Student: What surface does this minibinder cover on its target, a DUF943 family protein from Enterobacteriaceae?

The target is: MEGEKLRFKKILWLVLSLTIVFFGYVKYRDLQPVKIVAVHPDGPYTDILVKNFPLTDKGRINWWLKNKDILKAKYKLPAPTKDDGFYFIKIWDFGRGYVEDDGYDRLCFDDIKEKNHCIDKAPYLTIRKGKETGLTFFTDQKRYQVDSNGNYKEF

The 65-residue starting binder is: MLEYLKELAKIARENPGEENLNHYRIASEGGEKIPPEEQPAVDKAFDELVDEVREARRKARAAAQ

Computed backbone of the complex, before any changes:
């Protein structure tokens, strides 16, 4: 009886420790430098391929907000429409890199003239600027909008 | 309005081009007629439509080469 209670406490402690390590790893990953591997513009629609992109929604959105001036200077992003300032940017994991179109559901880029011109579809973040909707961020199933103070809220 | 958006999406899929996608986009931003509780679903549909239309355009450009 005593040994069973002690074994149960050891298991609970192990689970707690693994949980702490897991969240520590997630936080560490969110602090890693993001690498932009490629930018594929198509008018106001742009695909950005990255390595080390943050794992959390907050990390992803904060990366964009922190780096938007650098993205403008270095990659001329965003590329808004002149009429209403619309743009649509999707950020994708580069993953294993460019592969062939093998009939599987992949994202393929016709500005690459080689066989290896596709990536696996692993999206991280969509950034959309609309005239009526303003600046909006989309992750898996969550949507965030920037308020008048520059803060963003889920809605 | 949602029936109008469905019609615009159909047109954009059948004739993939910047103009038809733009008509859907402008209508889908809400402005005056989309209830706030429906806007998230409309935004998701736009994201999906963008992917579909852009894929169709890329395939058309590749076939023309």
């Amino acid at each position: 009886m005593e040994g069973e209670k002690l074994r149960f406490k050891k298991i609970l402690w192990l689970v707690l420790s693994l949980t702490i390590v897991f969240f520590g790893y997630v936080k560490y990953r969110d602090l890693q430098p993001v690498k932009i591997v490629a930018v594929h513009p198509d008018g106001p629609y742009t695909d950005i391929l990255v390595k080390n992109f943050p794992l959390t929604d907050k990390g992803r959105i904060n990366w964009w907000l922190k780096n938007k001036d650098i993205l403008k200077a270095k990659y001329k992003l965003p590329a808004p429409t002149k009429d209403d300032g619309f743009y649509f940017i999707k950020i994708w994991d580069f993953g294993r890199g460019y592969v062939e179109d093998d009939g599987y559901d992949r994202l393929c880029f016709d500005d690459i003239k080689e066989k290896n011109h596709c990536i696996d579809k692993a999206p991280y973040l969509t950034i959309r600027k609309g005239k009526e909707t303003g600046l909006t961020f989309f992750t898996d199933q969550k949507r965030y909008q920037v308020d008048s103070n520059g803060n963003y809220k889920e809605f | 309005m949602l029936e109008y958006l469905k019609e615009l999406a159909k047109i954009a899929r059948e004739n993939p081009g910047e103009e038809n996608l733009n008509h859907y986009r402008i209508a889908s931003e809400g402005g005056e007629k989309i209830p706030p509780e429906e806007q998230p679903a409309v935004d998701k549909a736009f994201d999906e439509l963008v992917d579909e239309v852009r894929e169709a355009r890329r395939k058309a450009r590749a076939a023309a080469q």

Tutor: It covers a set of strands and their flanking loops. The target presents aromatic Y45, F86, F88 and F138, basic K90, R128 and R143, and acidic D42, D47 and D110. The binder meets them with its second and third helices. Nothing here is measured in a lab: both structures and outcomes are computed predictions.

Student: Each step is compared with the best design so far, the incumbent. What does H23A+A41E do?

Tutor: Computed binding stays about the same. Neither binder position, one in helix 2 and one in helix 3, holds a steady contact before or after. Binder E29 loses its contacts with target K131 and E132 at no evident cost. The starting design remains the incumbent.

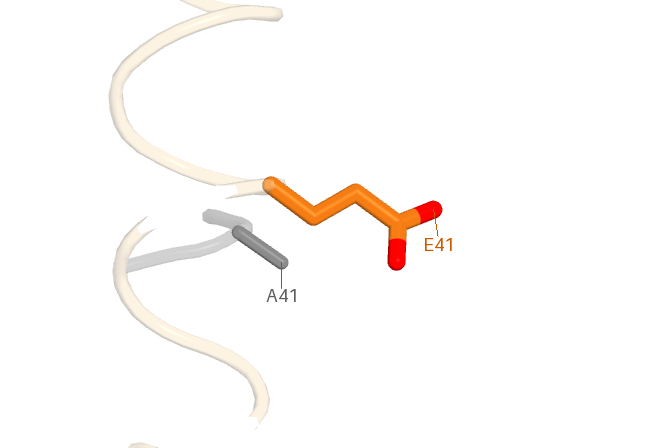
A41E is shown with the old side chain gray and the new one orange; target residues, blue in close-ups, are too distant to appear here. Throughout, dashed lines are the polar contacts of just the one model drawn; some don't hold up in repeat predictions, and the text doesn't count them.

Student: And L2E+N22E+P36R?

Tutor: Predicted affinity is essentially unchanged, so none is kept. Binder positions 2 and 36 stay clear of the target. In helix 2, E22 brings a negative charge near target D83, but any repulsion does not show in the combined result.

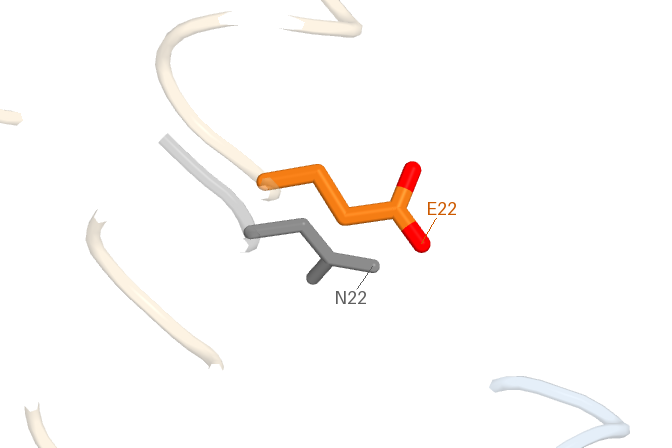
N22E is shown, with no target residue near enough to draw.

Student: What about A41E alone?

Tutor: Again computed binding holds level, and the incumbent stays. Neither alanine nor glutamate engages the target from this spot on helix 3.

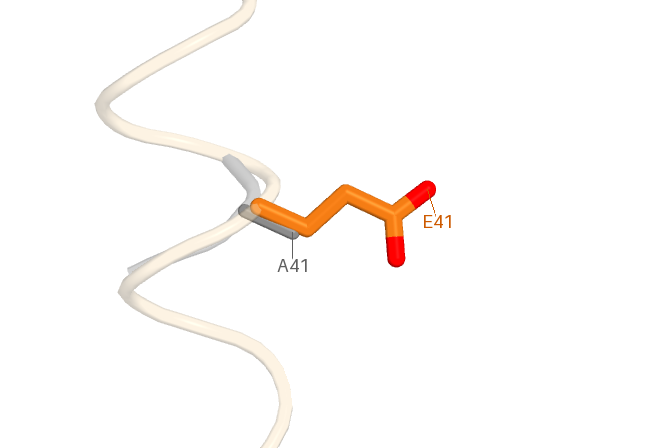
A41E is shown without target residues, none being close enough.

Student: How does K44A+E55K fare?

Tutor: It is expected to make little difference and is not kept. Both sit in helix 3, where position 44 has no steady partner. Binder E55 only grazes target R106, whereas K55 forms a salt bridge with target D105. Meanwhile binder E29 loses its hold on the target's G130 to E132 loop. A new salt bridge need not mean a net gain.

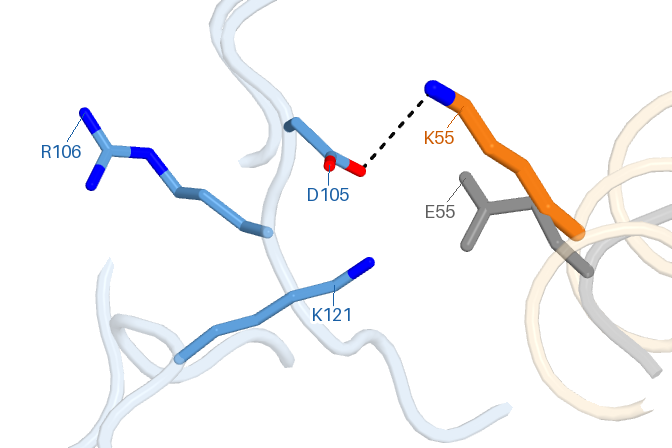
E55K is shown with target D105, R106 and K121.

Student: What happens with R25N?

Tutor: Predicted affinity is about the same, so R25 stays. In helix 2, that arginine pairs with target D84 and rests against F86. Asparagine gives up the salt bridge, keeps the F86 contact and hydrogen-bonds to target R128. The D84 pairing therefore seems replaceable.

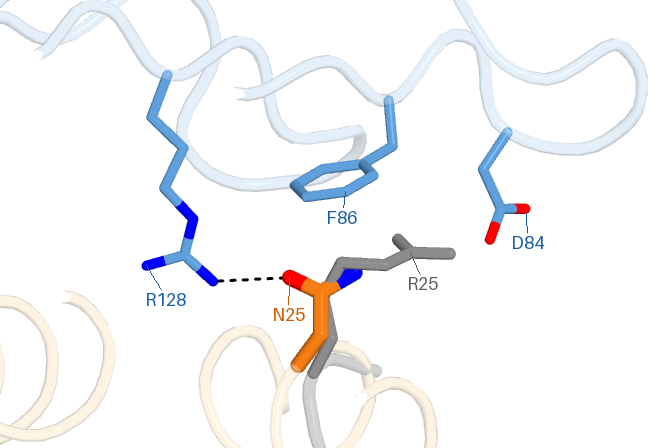
R25N is shown with target D84, F86 and R128.

Student: And R25V+F46W?

Tutor: The pair is expected to hurt and is dropped. In the incumbent, binder F46 on helix 3 nestles against target F86, F88 and R128, while R25 reaches target D84 and F86. The variant cannot be placed reliably, so its contacts are unknown. Tryptophan may be too bulky there, but valine, a poor helix former, could also contribute.

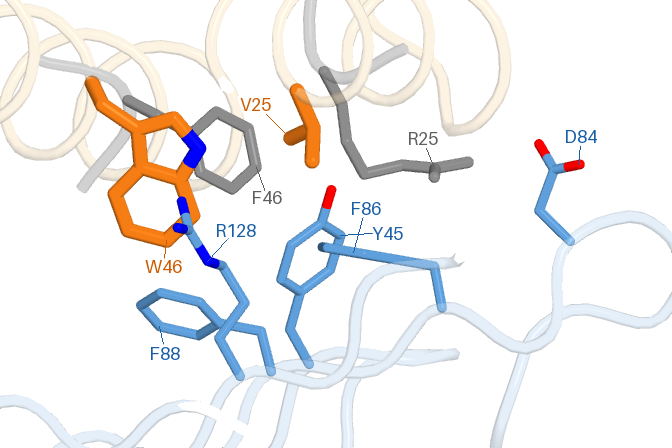
F46W and R25V are shown with target Y45, D84, F86, F88 and R128.

Student: What does R58Y do?

Tutor: Computed binding goes up, making this the new incumbent. Late in helix 3, binder R58 hydrogen-bonds to the backbone of target C108 and touches D110. Tyrosine lies against target D101, C108, D110 and H117, hydrogen-bonding to D101 and H117. A broad ring with a polar tip plausibly suits this patch, although contacts also shift elsewhere, including a new salt bridge from binder E55 to target K121.

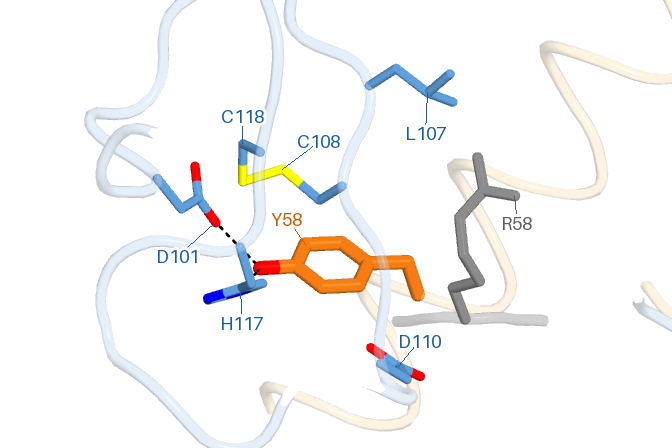
R58Y is shown with target residues including D101, C108, D110 and H117.

Student: What about L21Y+R57G+R61H?

Tutor: Predicted affinity is far lower, and the incumbent stands. Binder L21 normally leans on target Y45, while binder R57 and R61 form salt bridges with target D42 and D110, respectively. No dependable binding arrangement emerges for the variant. Removing positive charges opposite an acidic patch could be costly, as could putting glycine in a helix or enlarging residue 21, but these effects cannot be separated.

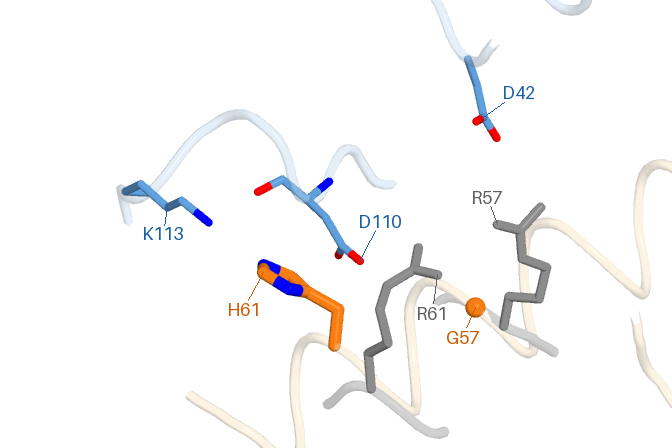
R61H and R57G are shown with target D42, D110 and K113, with the variant laid onto the earlier design's pose.

Student: How does S28E+V50I+Y58R compare?

Tutor: It is predicted to bind more weakly and is set aside. Binder S28 hydrogen-bonds to target R128, which E28 hardly reaches. I50 touches target Y45 and F88 just as valine does. R58 trades the tyrosine's contacts for a salt bridge with target D47. Binder F46 also loses contact with target F88, so the cause could lie at several places.

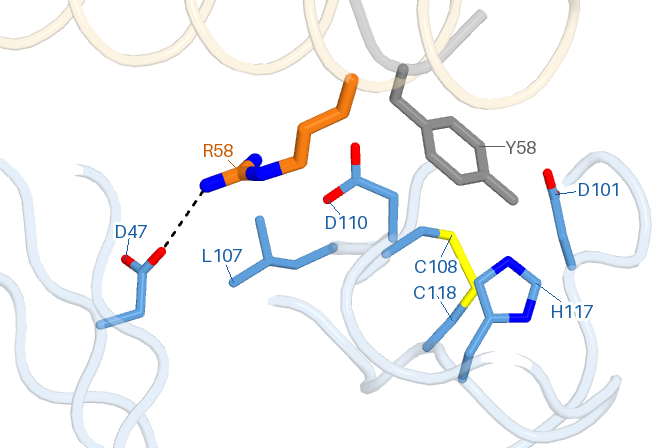
Y58R is shown with target residues including D47, D101, C108 and H117.

Student: And F46R by itself?

Tutor: Computed binding goes down sharply, so F46 stays. In the incumbent, its ring sits among target Y45, F86, F88 and R128; with arginine, the binder has no trustworthy placement. The likely reason is that this largely aromatic site needs a hydrophobic partner and instead receives a positive charge beside target R128.

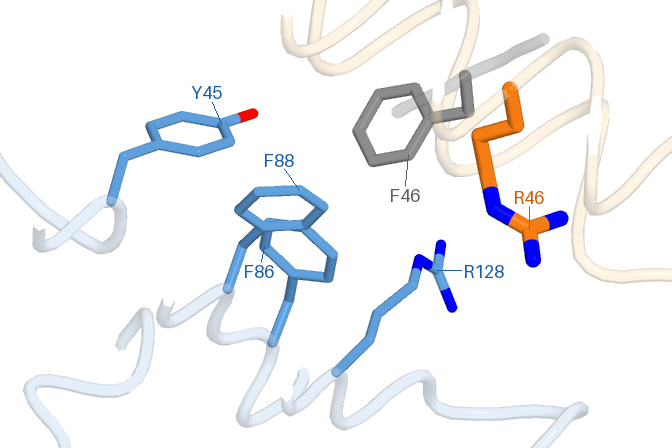
F46R is shown with target Y45, F86, F88 and R128.

Student: What comes of R25F+D47L?

Tutor: This variant is predicted to bind more tightly and becomes the incumbent. Binder F25 gives up the salt bridge to target D84 and lies against F86, R128 and G130. Binder D47, in helix 3, has polar links to target K90 and T126; leucine drops those, keeps the contact with target F88 and adds F138. Covering aromatic surface with nonpolar side chains may explain the gain, though neither substitution is isolated.

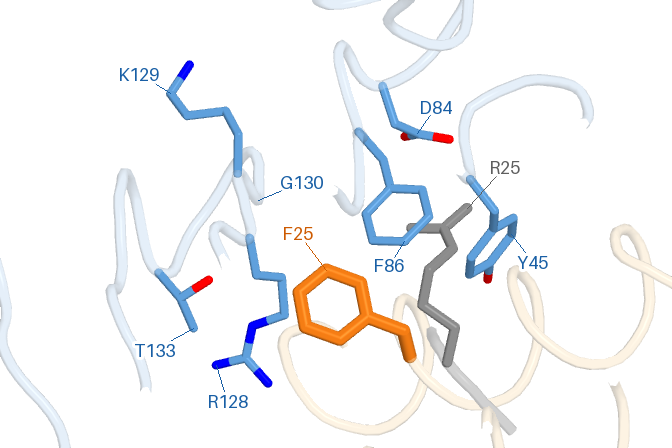
R25F is shown with target residues including D84, F86, R128 and G130.

Student: What about E55D?

Tutor: Predicted affinity hardly moves, and E55 is retained. The shorter aspartate gains a salt bridge with target K121 but remains near the like charge of target D105. This mixed patch shows no clear preference among the side chains tried.

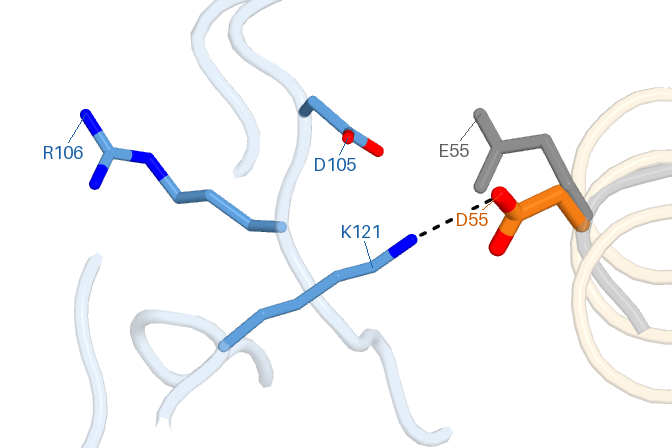
E55D is shown with target D105, R106 and K121.

Student: And P36R+Y58R?

Tutor: Together they are expected to help, and both carry forward. Binder residue 36 has no steady target contact either way. R58 exchanges the tyrosine's contacts for a hydrogen bond to the backbone of target C108. Elsewhere, binder E29 gains contact with target T133, binder R54 with target Y45, and binder E55 with target K121.

The contacts do not readily explain this, since tyrosine is favored when swapped in alone earlier, and P36R appears in a neutral step. The effects may depend on the surrounding sequence.

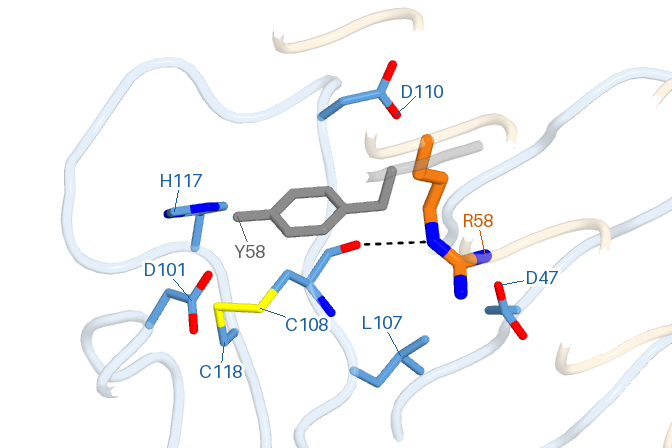
Y58R is shown with target residues including D47, C108, D110 and H117.

Student: What does I11A do?

Tutor: Computed binding goes down, so the incumbent is unchanged. Neither side chain steadily touches the target from helix 1. Contacts along helix 2 shift, with binder F25 leaving target G130 and meeting F88. Perhaps the smaller residue alters how the binder's helices fit together, but no direct contact explains the loss.

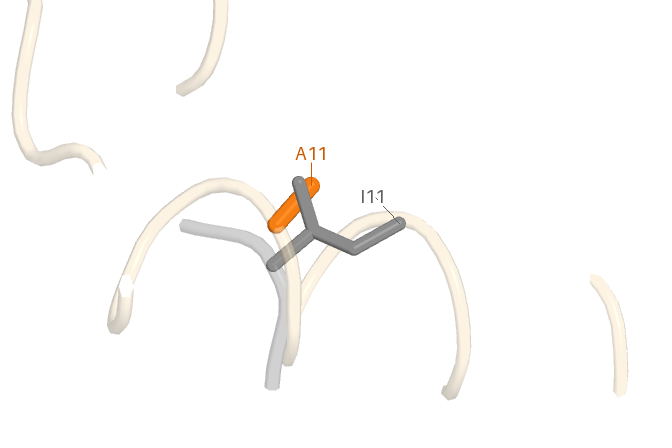
I11A is shown, with no target residue within drawing range.

Student: How about L21F+F46D?

Tutor: The pair is predicted to bind far more weakly and is discarded. Binder F21 touches target Y45, as leucine does. D46 forms a salt bridge with target R128 but abandons the packing against F86 and F88. Given F46R, losing the ring is the likelier cause, even with a complementary charge in its place, although L21F may share the blame.

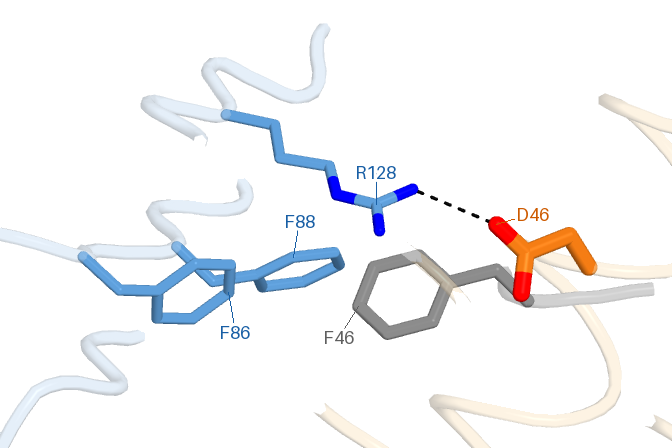
F46D is shown with target F86, F88 and R128.

Student: What happens with I11A+G17T+F25A?

Tutor: Predicted affinity is higher, and all three enter the incumbent. Binder position 11 and loop position 17 make no steady target contacts. A25 still touches target F86 but no longer reaches R128 or G130. Nearby, binder N22 gains packing with target Y45, and binder I26 with target D84.

Alanine may let helix 2 settle differently, or threonine may stiffen the loop. Since I11A alone is expected to hurt, its companions presumably offset or change its effect.

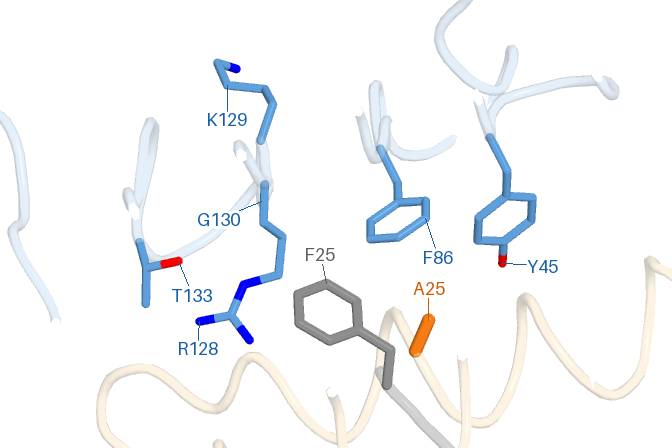
F25A is shown with target residues including Y45, F86, R128 and G130.

Student: And Q39F+D43T?

Tutor: These helix 3 substitutions are expected to hurt and are not kept. Binder F39 gains a contact with target F155, where glutamine has no steady partner. T43 preserves the packing against target F138 and R143 but loses aspartate's salt bridges to R128 and R143. That lost charge pairing probably outweighs the new aromatic contact.

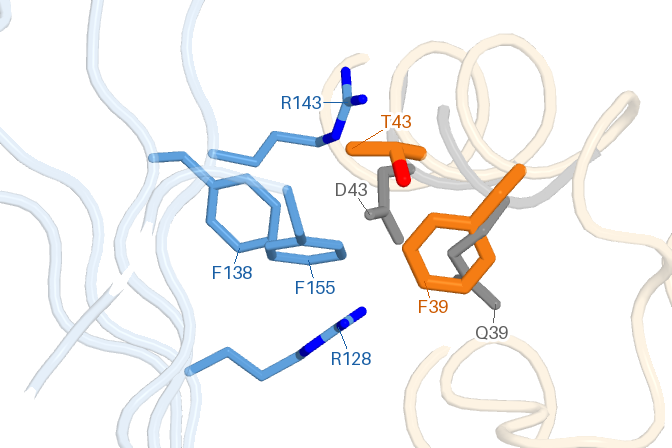
D43T and Q39F are shown with target R128, F138, R143 and F155.

Student: What does E29D+R61H do?

Tutor: Predicted affinity is lower, so the incumbent holds. Binder D29 keeps the hydrogen bonds to the target's K131 to T133 loop, though it no longer touches R128. H61 still contacts target D110 but lacks arginine's salt bridges to D42 and D110. Binder R58 and Q65 lose hydrogen bonds too. A shorter, mostly neutral histidine plausibly suits this acidic patch less well, but E29D may contribute.

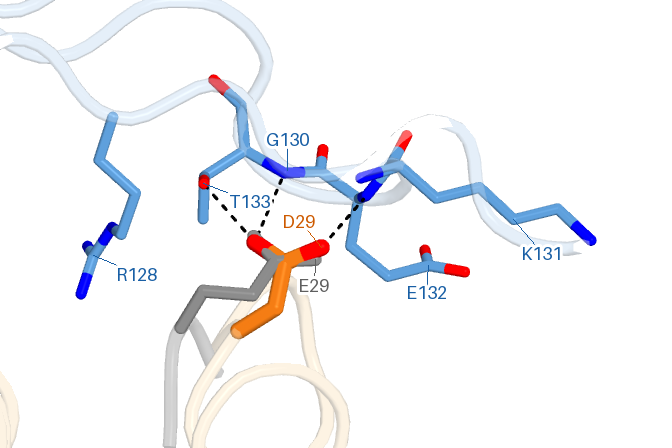
E29D is shown with target R128, G130, K131, E132 and T133.

Student: Which design comes out best overall?

Tutor: The one carrying I11A+G17T+R25A+P36R+D47L relative to the start, with position 58 back at arginine. It is predicted to bind far more tightly than the starting design, and its interface is modelled with confidence.

Its sequence is: MLEYLKELAKAARENPTEENLNHYAIASEGGEKIPREEQPAVDKAFLELVDEVREARRKARAAAQ

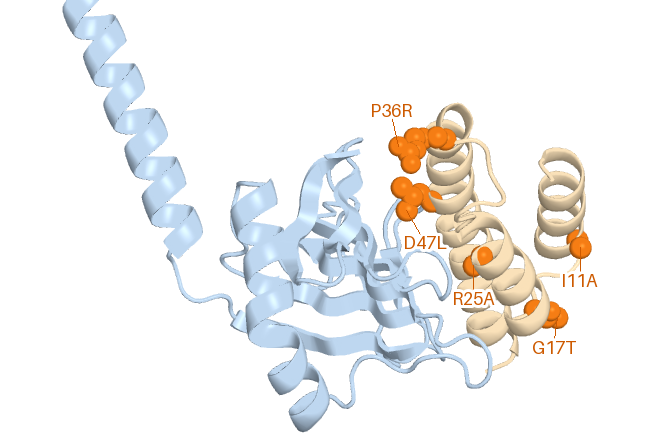
The whole final complex is shown with the target pale blue, the binder pale orange and side chains that differ from the start as orange spheres.

Student: So what does this target want from a binder?

Tutor: The predictions favor a hydrophobic center, with binder L21, F46, L47 and V50 covering target Y45, F88 and F138. Phenylalanine at 46 has the strongest support. Binder position 25, against target F86, is more permissive: it needs no salt bridge, and alanine serves in the best design.

Around that center, they favor complementary charges: aspartate at binder 43 for target R128 and R143, and arginines at binder 54, 58 and 61 for target D42, D47 and D110. Tyrosine at 58 can also serve, depending on context. Binder E29 supplies hydrogen bonds to the target's K131 to T133 loop.

They argue against a charge at binder 46 and, less directly because the substitutions come in groups, against tryptophan there or removing the charges at 43 and 61. Extra salt bridges from position 55 bring no predicted gain. Positions away from the interface, such as binder 11, can still affect computed binding, so each is best judged in the sequence that carries it.